# Antibody Fv variants against an Enterobacteriaceae MafI family immunity protein

Target: MREGIKTFGARFAGRVNAEKLRFAIEYVDFGESGLAFETICDYIVEEDAPISEEEYRLAVEIFNDYGGKWGGFSIEHMKALIVKEGGSAL

Starting Fv, with heavy (HC) and light (LC) chains each numbered sequentially: VH: EVQLVQSGAEVKKPGASVKVSCKASGYTSTRSYVSWVRQAPGQRLEWMGYIFIRDNVIKYNEKFTGRVTITRDTSASTAYMELSSLRSEDTAVYYCARLDLDEEDGETVIRYYWGQGTLVTVSS VL: DIQMTQSPSSLSASVGDRVTITCRASQDIYDELNWYQQKPGKAPKLLLYYASNLYSGVPSRFSGSGSGTDYTLTISSLQPEDFATYFCQQKFSHPSTFGGGTKVEIK

The two are predicted to dock like this:
């Protein structure tokens, strides 16, 4: 779970401000992984980062591990950020 | 070294609103999460929501959605919580709590600060 | 919501006693649990974060253990200043939730 959030967040280096991303990821080591995940997703939405369908599915999996009960609409808005072939920042 | 000072106690009638302030003193960072938590007499603590100060990102406990509003004034180093449509069961001490990451001797450390609490009494 | 069941609700102890307080979560919270001390009329003080990490300035007689759904706060030798109420809080899932508290009273 915790390594999955760090790995998920790290994928967005170059698409999301790196200092903001590192700041959010660091919370995982202090037992604040839910806060870290929410903040990473909020940054993805705020910065209109393009994401892959795989990245969206991974975010949904993590969201469901937290019981699907986090405030706001970041996961819903992330669906609109999915790009097809040729739009990925991989 | 950060201290959180909350506004004073309030007495309200049912149906009114209350706005509680939480001012940070000392070195201030906008990269703070400020949570609001309440404690009714003899009851457990109850998390109401948080704000990430720098980006004005706000999340609420769904129990309070529609009645609670969390805001900030970064120029005054102050966060606010407003609770509307007050009921007698909203009588509680309301706390702000600040969560920061800091650096100490080259290592990242976590900082937790709590305000002194604000008693809100709702009575007819 | 994740329910936190704390036990006992109160206990009586003498200075020097070993005190053990438990919290049980309704689901795995992956060690993302904080312990707090609260005295009457005062805000909570953080004792431990991430189940077992001692917060800065907290005496080493406080320790935490457990995993999964079951977590324990231990005070190895109770001191006069330790008579207070103790709460756990899960930080894993929103909304964050607290245990009902354990009041530690002088015997």

Every structure and binding outcome here was computed rather than measured.

## HC D55E

HC D55, in CDR-H2, formed a salt bridge with target K20 and a hydrogen bond with Y43, close to the like-charged E46. Edited to glutamate, the binder was predicted to bind more strongly, and this variant became the parent. HC E55 lost both bonds and stayed near E46. HC T108 gained target E26, while HC Y33 and HC K59 lost contacts, leaving no clear explanation for the gain.

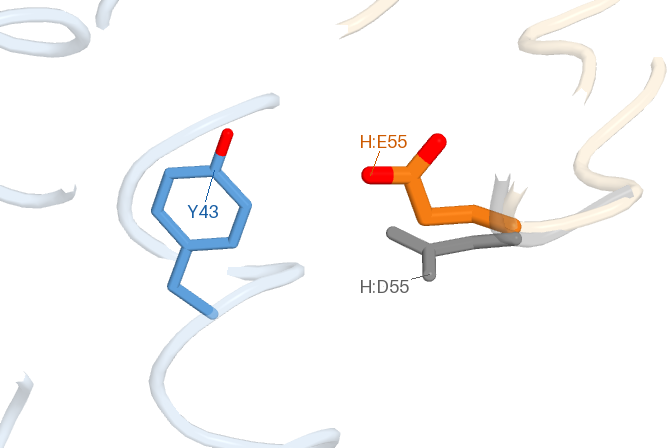
HC D55E near target Y43, with the old binder laid onto the new pose (old side chain gray, new orange, target residues blue). These views use one predicted model apiece and draw its polar contacts as dashes; only those that persist from model to model count as bonds in the text.

## HC I110T + LC K91H

HC I110 packed against target F30, and LC K91 formed a salt bridge with target E32. With both mutations, the modelled complex seemed far more loosely bound, and the parent was kept. No reliable pose emerged. A less hydrophobic threonine or a mostly uncharged histidine could each have been responsible.

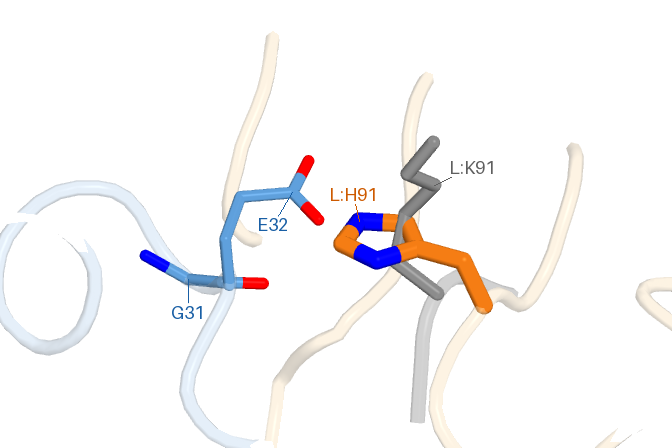
LC K91H near target G31 and E32, with the variant laid onto the parent's pose.

## LC E32H

LC E32, in CDR-L1, lay against target G31 and S33, hydrogen bonding to both the side chain and backbone of S33. Histidine here weakened predicted affinity and was dropped. It kept the packing and the side-chain bond but lost the backbone bond, which a carboxylate is probably better placed to accept.

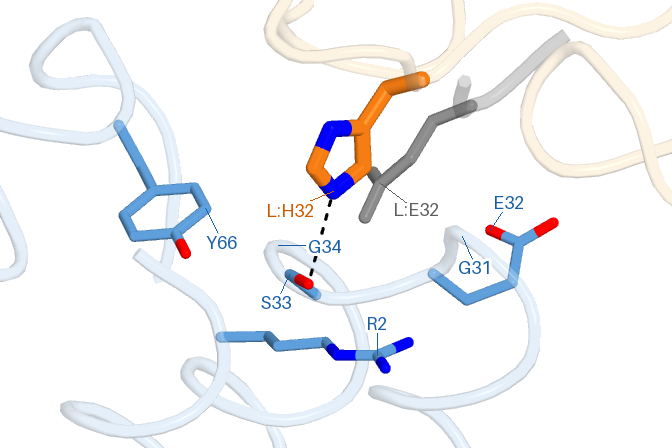
LC E32H beside target R2, G31, S33 and Y66.

## HC R31Y + LC Y50F

HC R31 hydrogen bonded to target T39 and paired with D42. LC Y50 hydrogen bonded to target R2 and packed against R2, D29, F30 and G31. Our model estimated that the pair boosted binding, making this the new parent.

HC Y31 packed against target K20 and F23, with its backbone bonded to Y27, and HC Y33 regained target Y27 and T39. LC F50 kept the packing without the hydroxyl. Added aromatic contact may have outweighed the lost polar bonds, though neither mutation was tested alone.

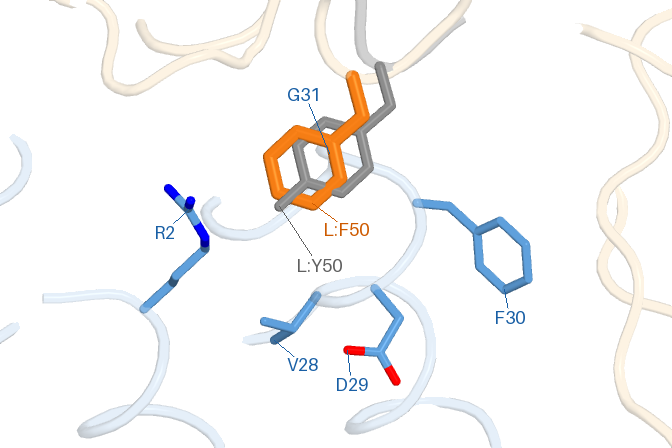
LC Y50F against target R2, D29, F30 and G31.

## HC Y112R + LC E32R

HC Y112 hydrogen bonded to target E32, and LC E32 held target S33. With the two arginines introduced, predicted affinity fell sharply, and the parent stood. The variant had no dependable pose. Arginine cannot replace a carboxylate as a hydrogen-bond acceptor, which may account for part of the loss.

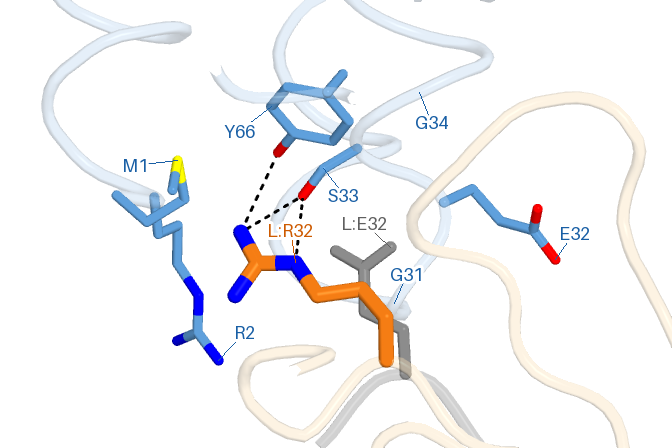
LC E32R near target R2, G31, E32 and S33.

## HC Y33E + HC D100E + LC E32L

HC Y33 packed against target Y27 and L35 and hydrogen bonded to T39. HC D100 only grazed target Y27, and LC E32 bonded to target S33. Together, the mutations pushed predicted binding far downward and were discarded. No convincing pose formed. Plausible causes included putting a charge against a hydrophobic patch and leaving target S33 without its polar partner.

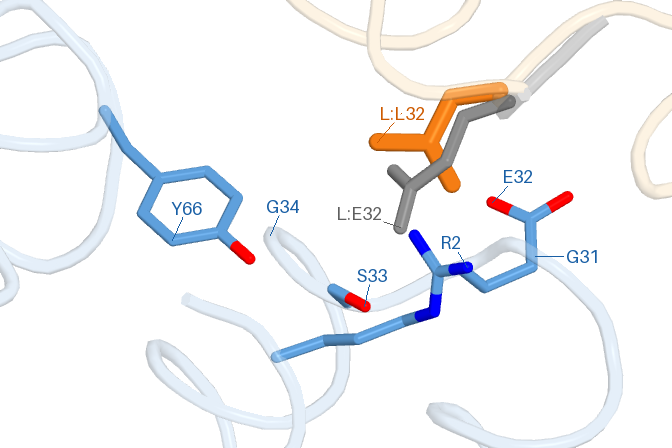
LC E32L near target G31 and S33, with the variant laid onto the parent's pose.

## LC N53E + LC H94Q

LC N53 made only slight contact with target D29, while LC H94 rested on target K69 and W70. Edited this way, the binder was expected to bind more strongly, and both mutations were carried forward. LC E53 made no stable contact and LC Q94 kept only W70, so the contacts did not explain the improvement.

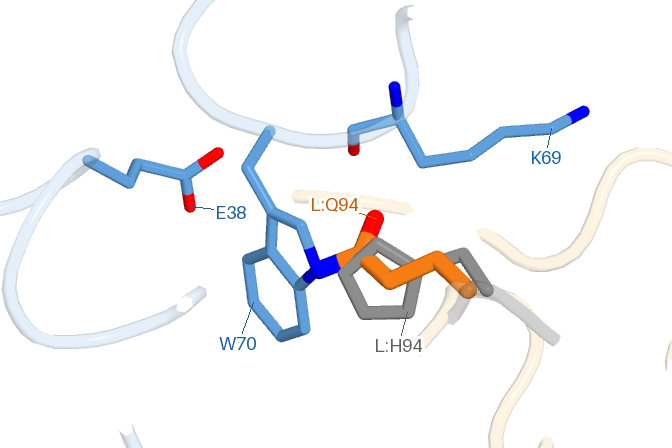
LC H94Q near target E38, K69 and W70.

## LC Y49W + LC S93M

The framework residue LC Y49 packed against target F30, and LC S93 brushed target K69 and W70. With these mutations, the predicted complex seemed more loosely bound, so the parent remained. LC W49 still met target F30, LC M93 reached target Y66 and K69, and HC E55 paired with target K20. These added contacts gave no obvious reason for the loss.

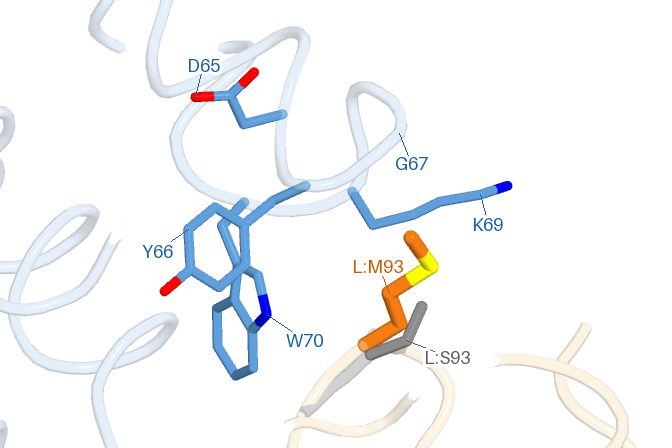
LC S93M near target Y66, K69 and W70.

## HC L99I + LC F92L

HC L99 packed against target Y27 and E32. LC F92 packed against target M1 and Y66, with its backbone bonded to W70. The pair greatly weakened predicted affinity and was not kept. HC I99 hardly reached the target, and LC L92 retained only the backbone bond. Both replacements were hydrophobic, so side-chain shape probably mattered at one or both sites.

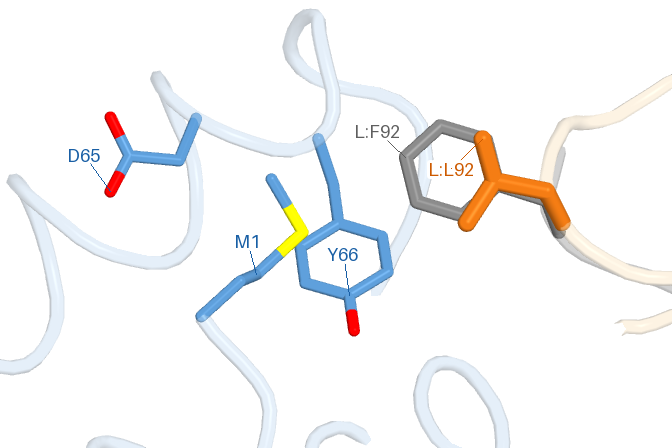
LC F92L near target M1, D65 and Y66.

## HC F52L + HC D102S + LC Y30I

HC F52 lay against target T39 and Y43, and HC D102 skimmed target F23. LC Y30 packed against target M1, with a backbone bond to R2. Our model estimated that these mutations left binding about the same, and the parent was retained. HC L52 and HC S102 made only marginal contact, while LC I30 kept the backbone bond and packed against target R2 and Y66. Gains and losses may have cancelled.

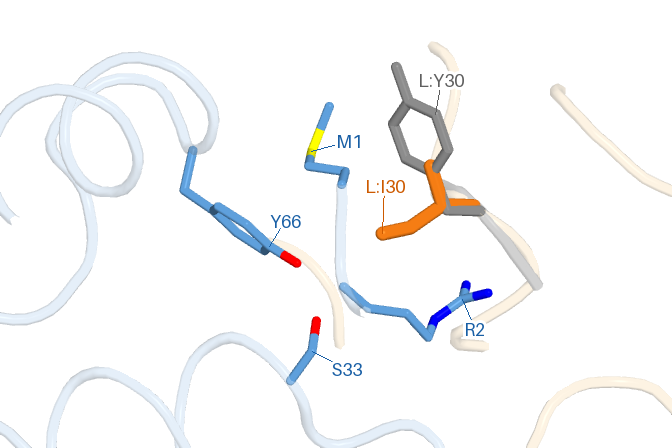
LC Y30I near target M1, R2, S33 and Y66.

## LC E32Y + LC S93F

LC E32 hydrogen bonded to target S33, and LC S93 sat at the edge of target K69 and W70. With both aromatics introduced, computed affinity fell steeply, and the variant was set aside.

Like the earlier histidine, LC Y32 missed the backbone of target S33. LC F93 packed against target Y66 and G67. Elsewhere some contacts formed, but those from HC E103 to target R22, LC Y30 to target R2 and LC F50 to target F30 disappeared. The bulkier rings may have shifted the fit.

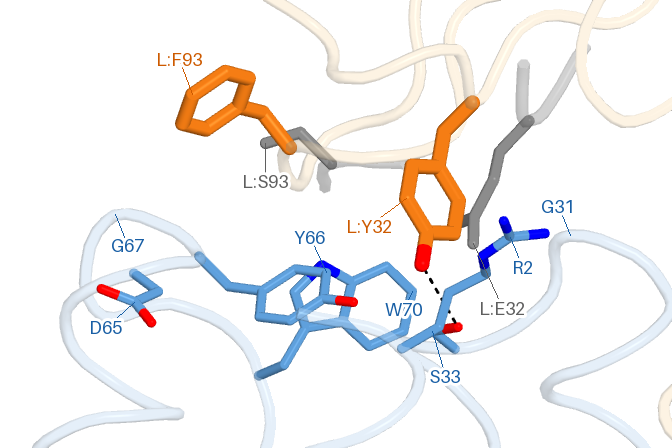
LC E32Y + LC S93F near target G31, S33, Y66, G67 and W70.

## HC Y50N + HC Y112R

HC Y50 packed against target L35 and W70 and hydrogen bonded to E38, while HC Y112 bonded to target E32. The two mutations pushed predicted binding downward, leaving the parent in place. Neither new residue held a steady contact, even though arginine could in principle pair with target E32. Asparagine was probably too short to do the work of HC Y50.

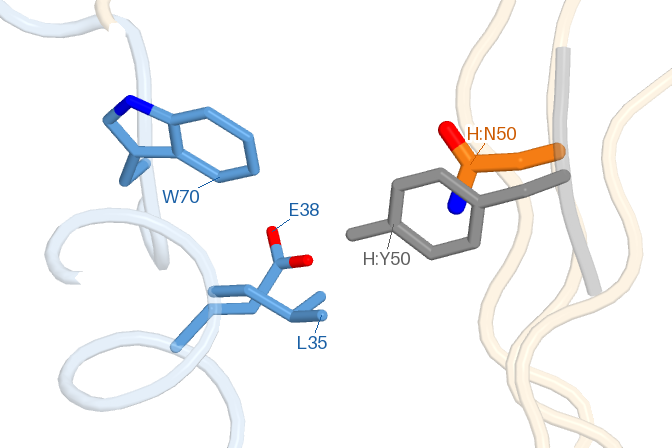
HC Y50N near target L35, E38 and W70.

## HC Y50V + HC T108Y + HC I110V

HC Y50 contacted target L35, E38 and W70. HC T108 hydrogen bonded to target R22 and E26 and packed against F23, E26 and F30, while HC I110 also met target F30. So edited, the binder was predicted to bind far less strongly, and the parent stayed.

HC V50 made no lasting contact, HC Y108 lost the bond to target E26, and HC V110 still reached target F30. HC Y112 also lost its bond to target E32. A short residue at HC 50 was again a suspect, though never isolated.

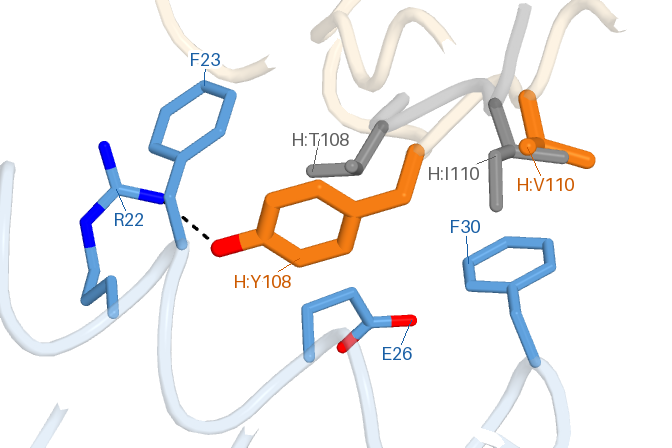
HC T108Y + HC I110V against target R22, F23, E26 and F30.

## HC T108S + LC F92G

HC T108 spanned target R22, F23, E26 and F30, and LC F92 covered target M1 and Y66. With both shortened, the modelled complex seemed more loosely bound, and the variant was dropped. HC S108 kept only target E26 and F30. LC G92, like the earlier leucine, kept only its backbone bond to target W70. Lost packing was the likely cost.

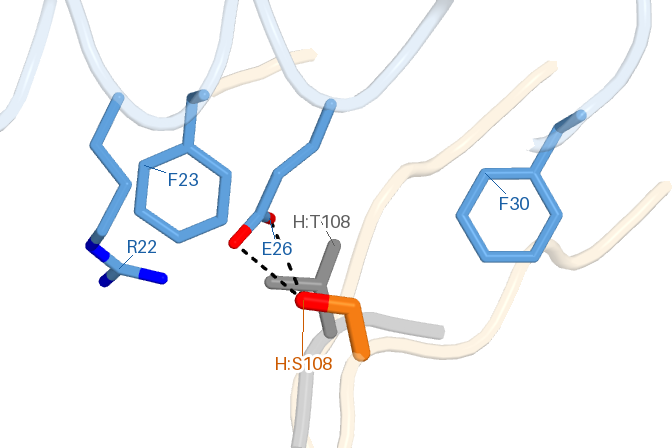
HC T108S near target R22, F23, E26 and F30.

## HC L101F + LC Y30R + LC Q94L

HC L101, in CDR-H3, packed against target F23, Y27 and F30. LC Y30 touched target M1 and the R2 region through a backbone bond, and LC Q94 rested on target W70. The combination improved predicted affinity and became the parent.

HC F101 packed against target Y27, F30, E32 and L35. LC R30 exchanged the old contacts for a salt bridge and a hydrogen bond to the backbone of target D65. LC L94 covered target K69 and W70. Broader hydrophobic packing and the new charge pair may each have contributed.

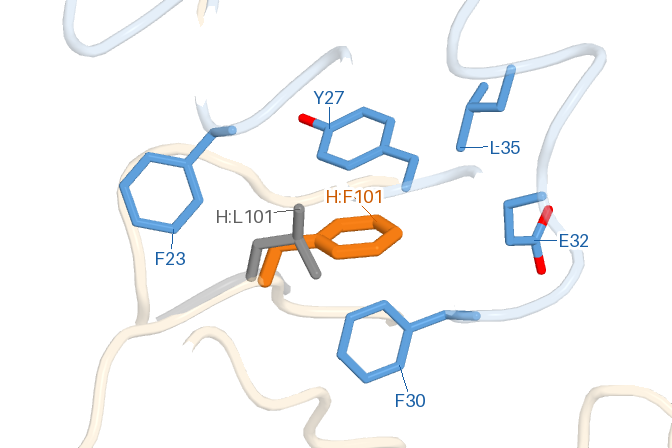
HC L101F among target F23, Y27, F30, E32 and L35.

## HC V57L + LC S93N

HC V57 lightly touched target E38 and D42, as LC S93 did target K69 and W70. Our model estimated that the pair did not appreciably change binding, and neither mutation was adopted. HC L57 reached target D42 and LC N93 reached target K69, but HC Y50 lost its bond to target E38, perhaps offsetting them.

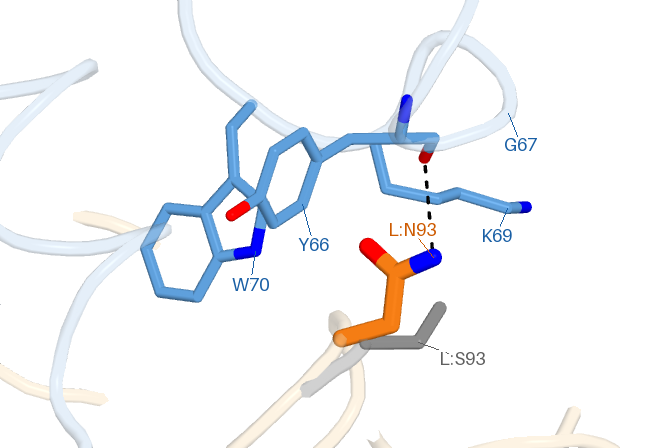
LC S93N near target Y66, G67, K69 and W70.

## Final design and target preferences

The best design carried HC R31Y + D55E + L101F and LC Y30R + Y50F + N53E + H94L. It was predicted to bind far better than the starting Fv, with a confidently modelled interface.

Final sequence: VH: EVQLVQSGAEVKKPGASVKVSCKASGYTSTYSYVSWVRQAPGQRLEWMGYIFIRENVIKYNEKFTGRVTITRDTSASTAYMELSSLRSEDTAVYYCARLDFDEEDGETVIRYYWGQGTLVTVSS VL: DIQMTQSPSSLSASVGDRVTITCRASQDIRDELNWYQQKPGKAPKLLLYFASELYSGVPSRFSGSGSGTDYTLTISSLQPEDFATYFCQQKFSLPSTFGGGTKVEIK

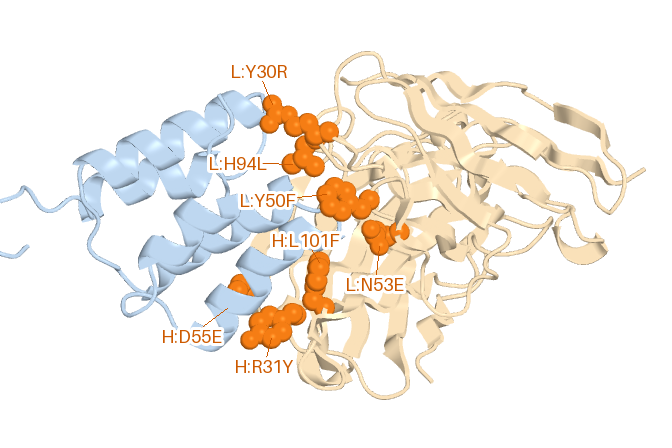
The final complex, with the target pale blue, the binder pale orange and side chains that differ from the start as orange spheres.

The predictions favored aromatic and hydrophobic cover for the target's helical patch of F23, Y27, F30 and L35. HC Y31, Y33, Y50, F101 and I110 supplied it, along with LC Y49 and F50. On the other side, target Y66 and W70 were met by LC F92 and L94.

Polar positions called for matched partners: glutamate at LC 32 for target S33, lysine at LC 91 for target E32, and arginine at LC 30 for target D65. Threonine at HC 108 bridged target R22 and E26, and the hydroxyls of HC Y33 and Y50 suited target T39 and E38.

The clearest thing to avoid was replacing LC E32, since every such variant lost predicted affinity, including the single mutant. Shrinking HC Y50 or LC F92, replacing HC T108 or Y112, and placing a large hydrophobic residue at LC 93 were also disfavored, although these were only tested alongside other mutations.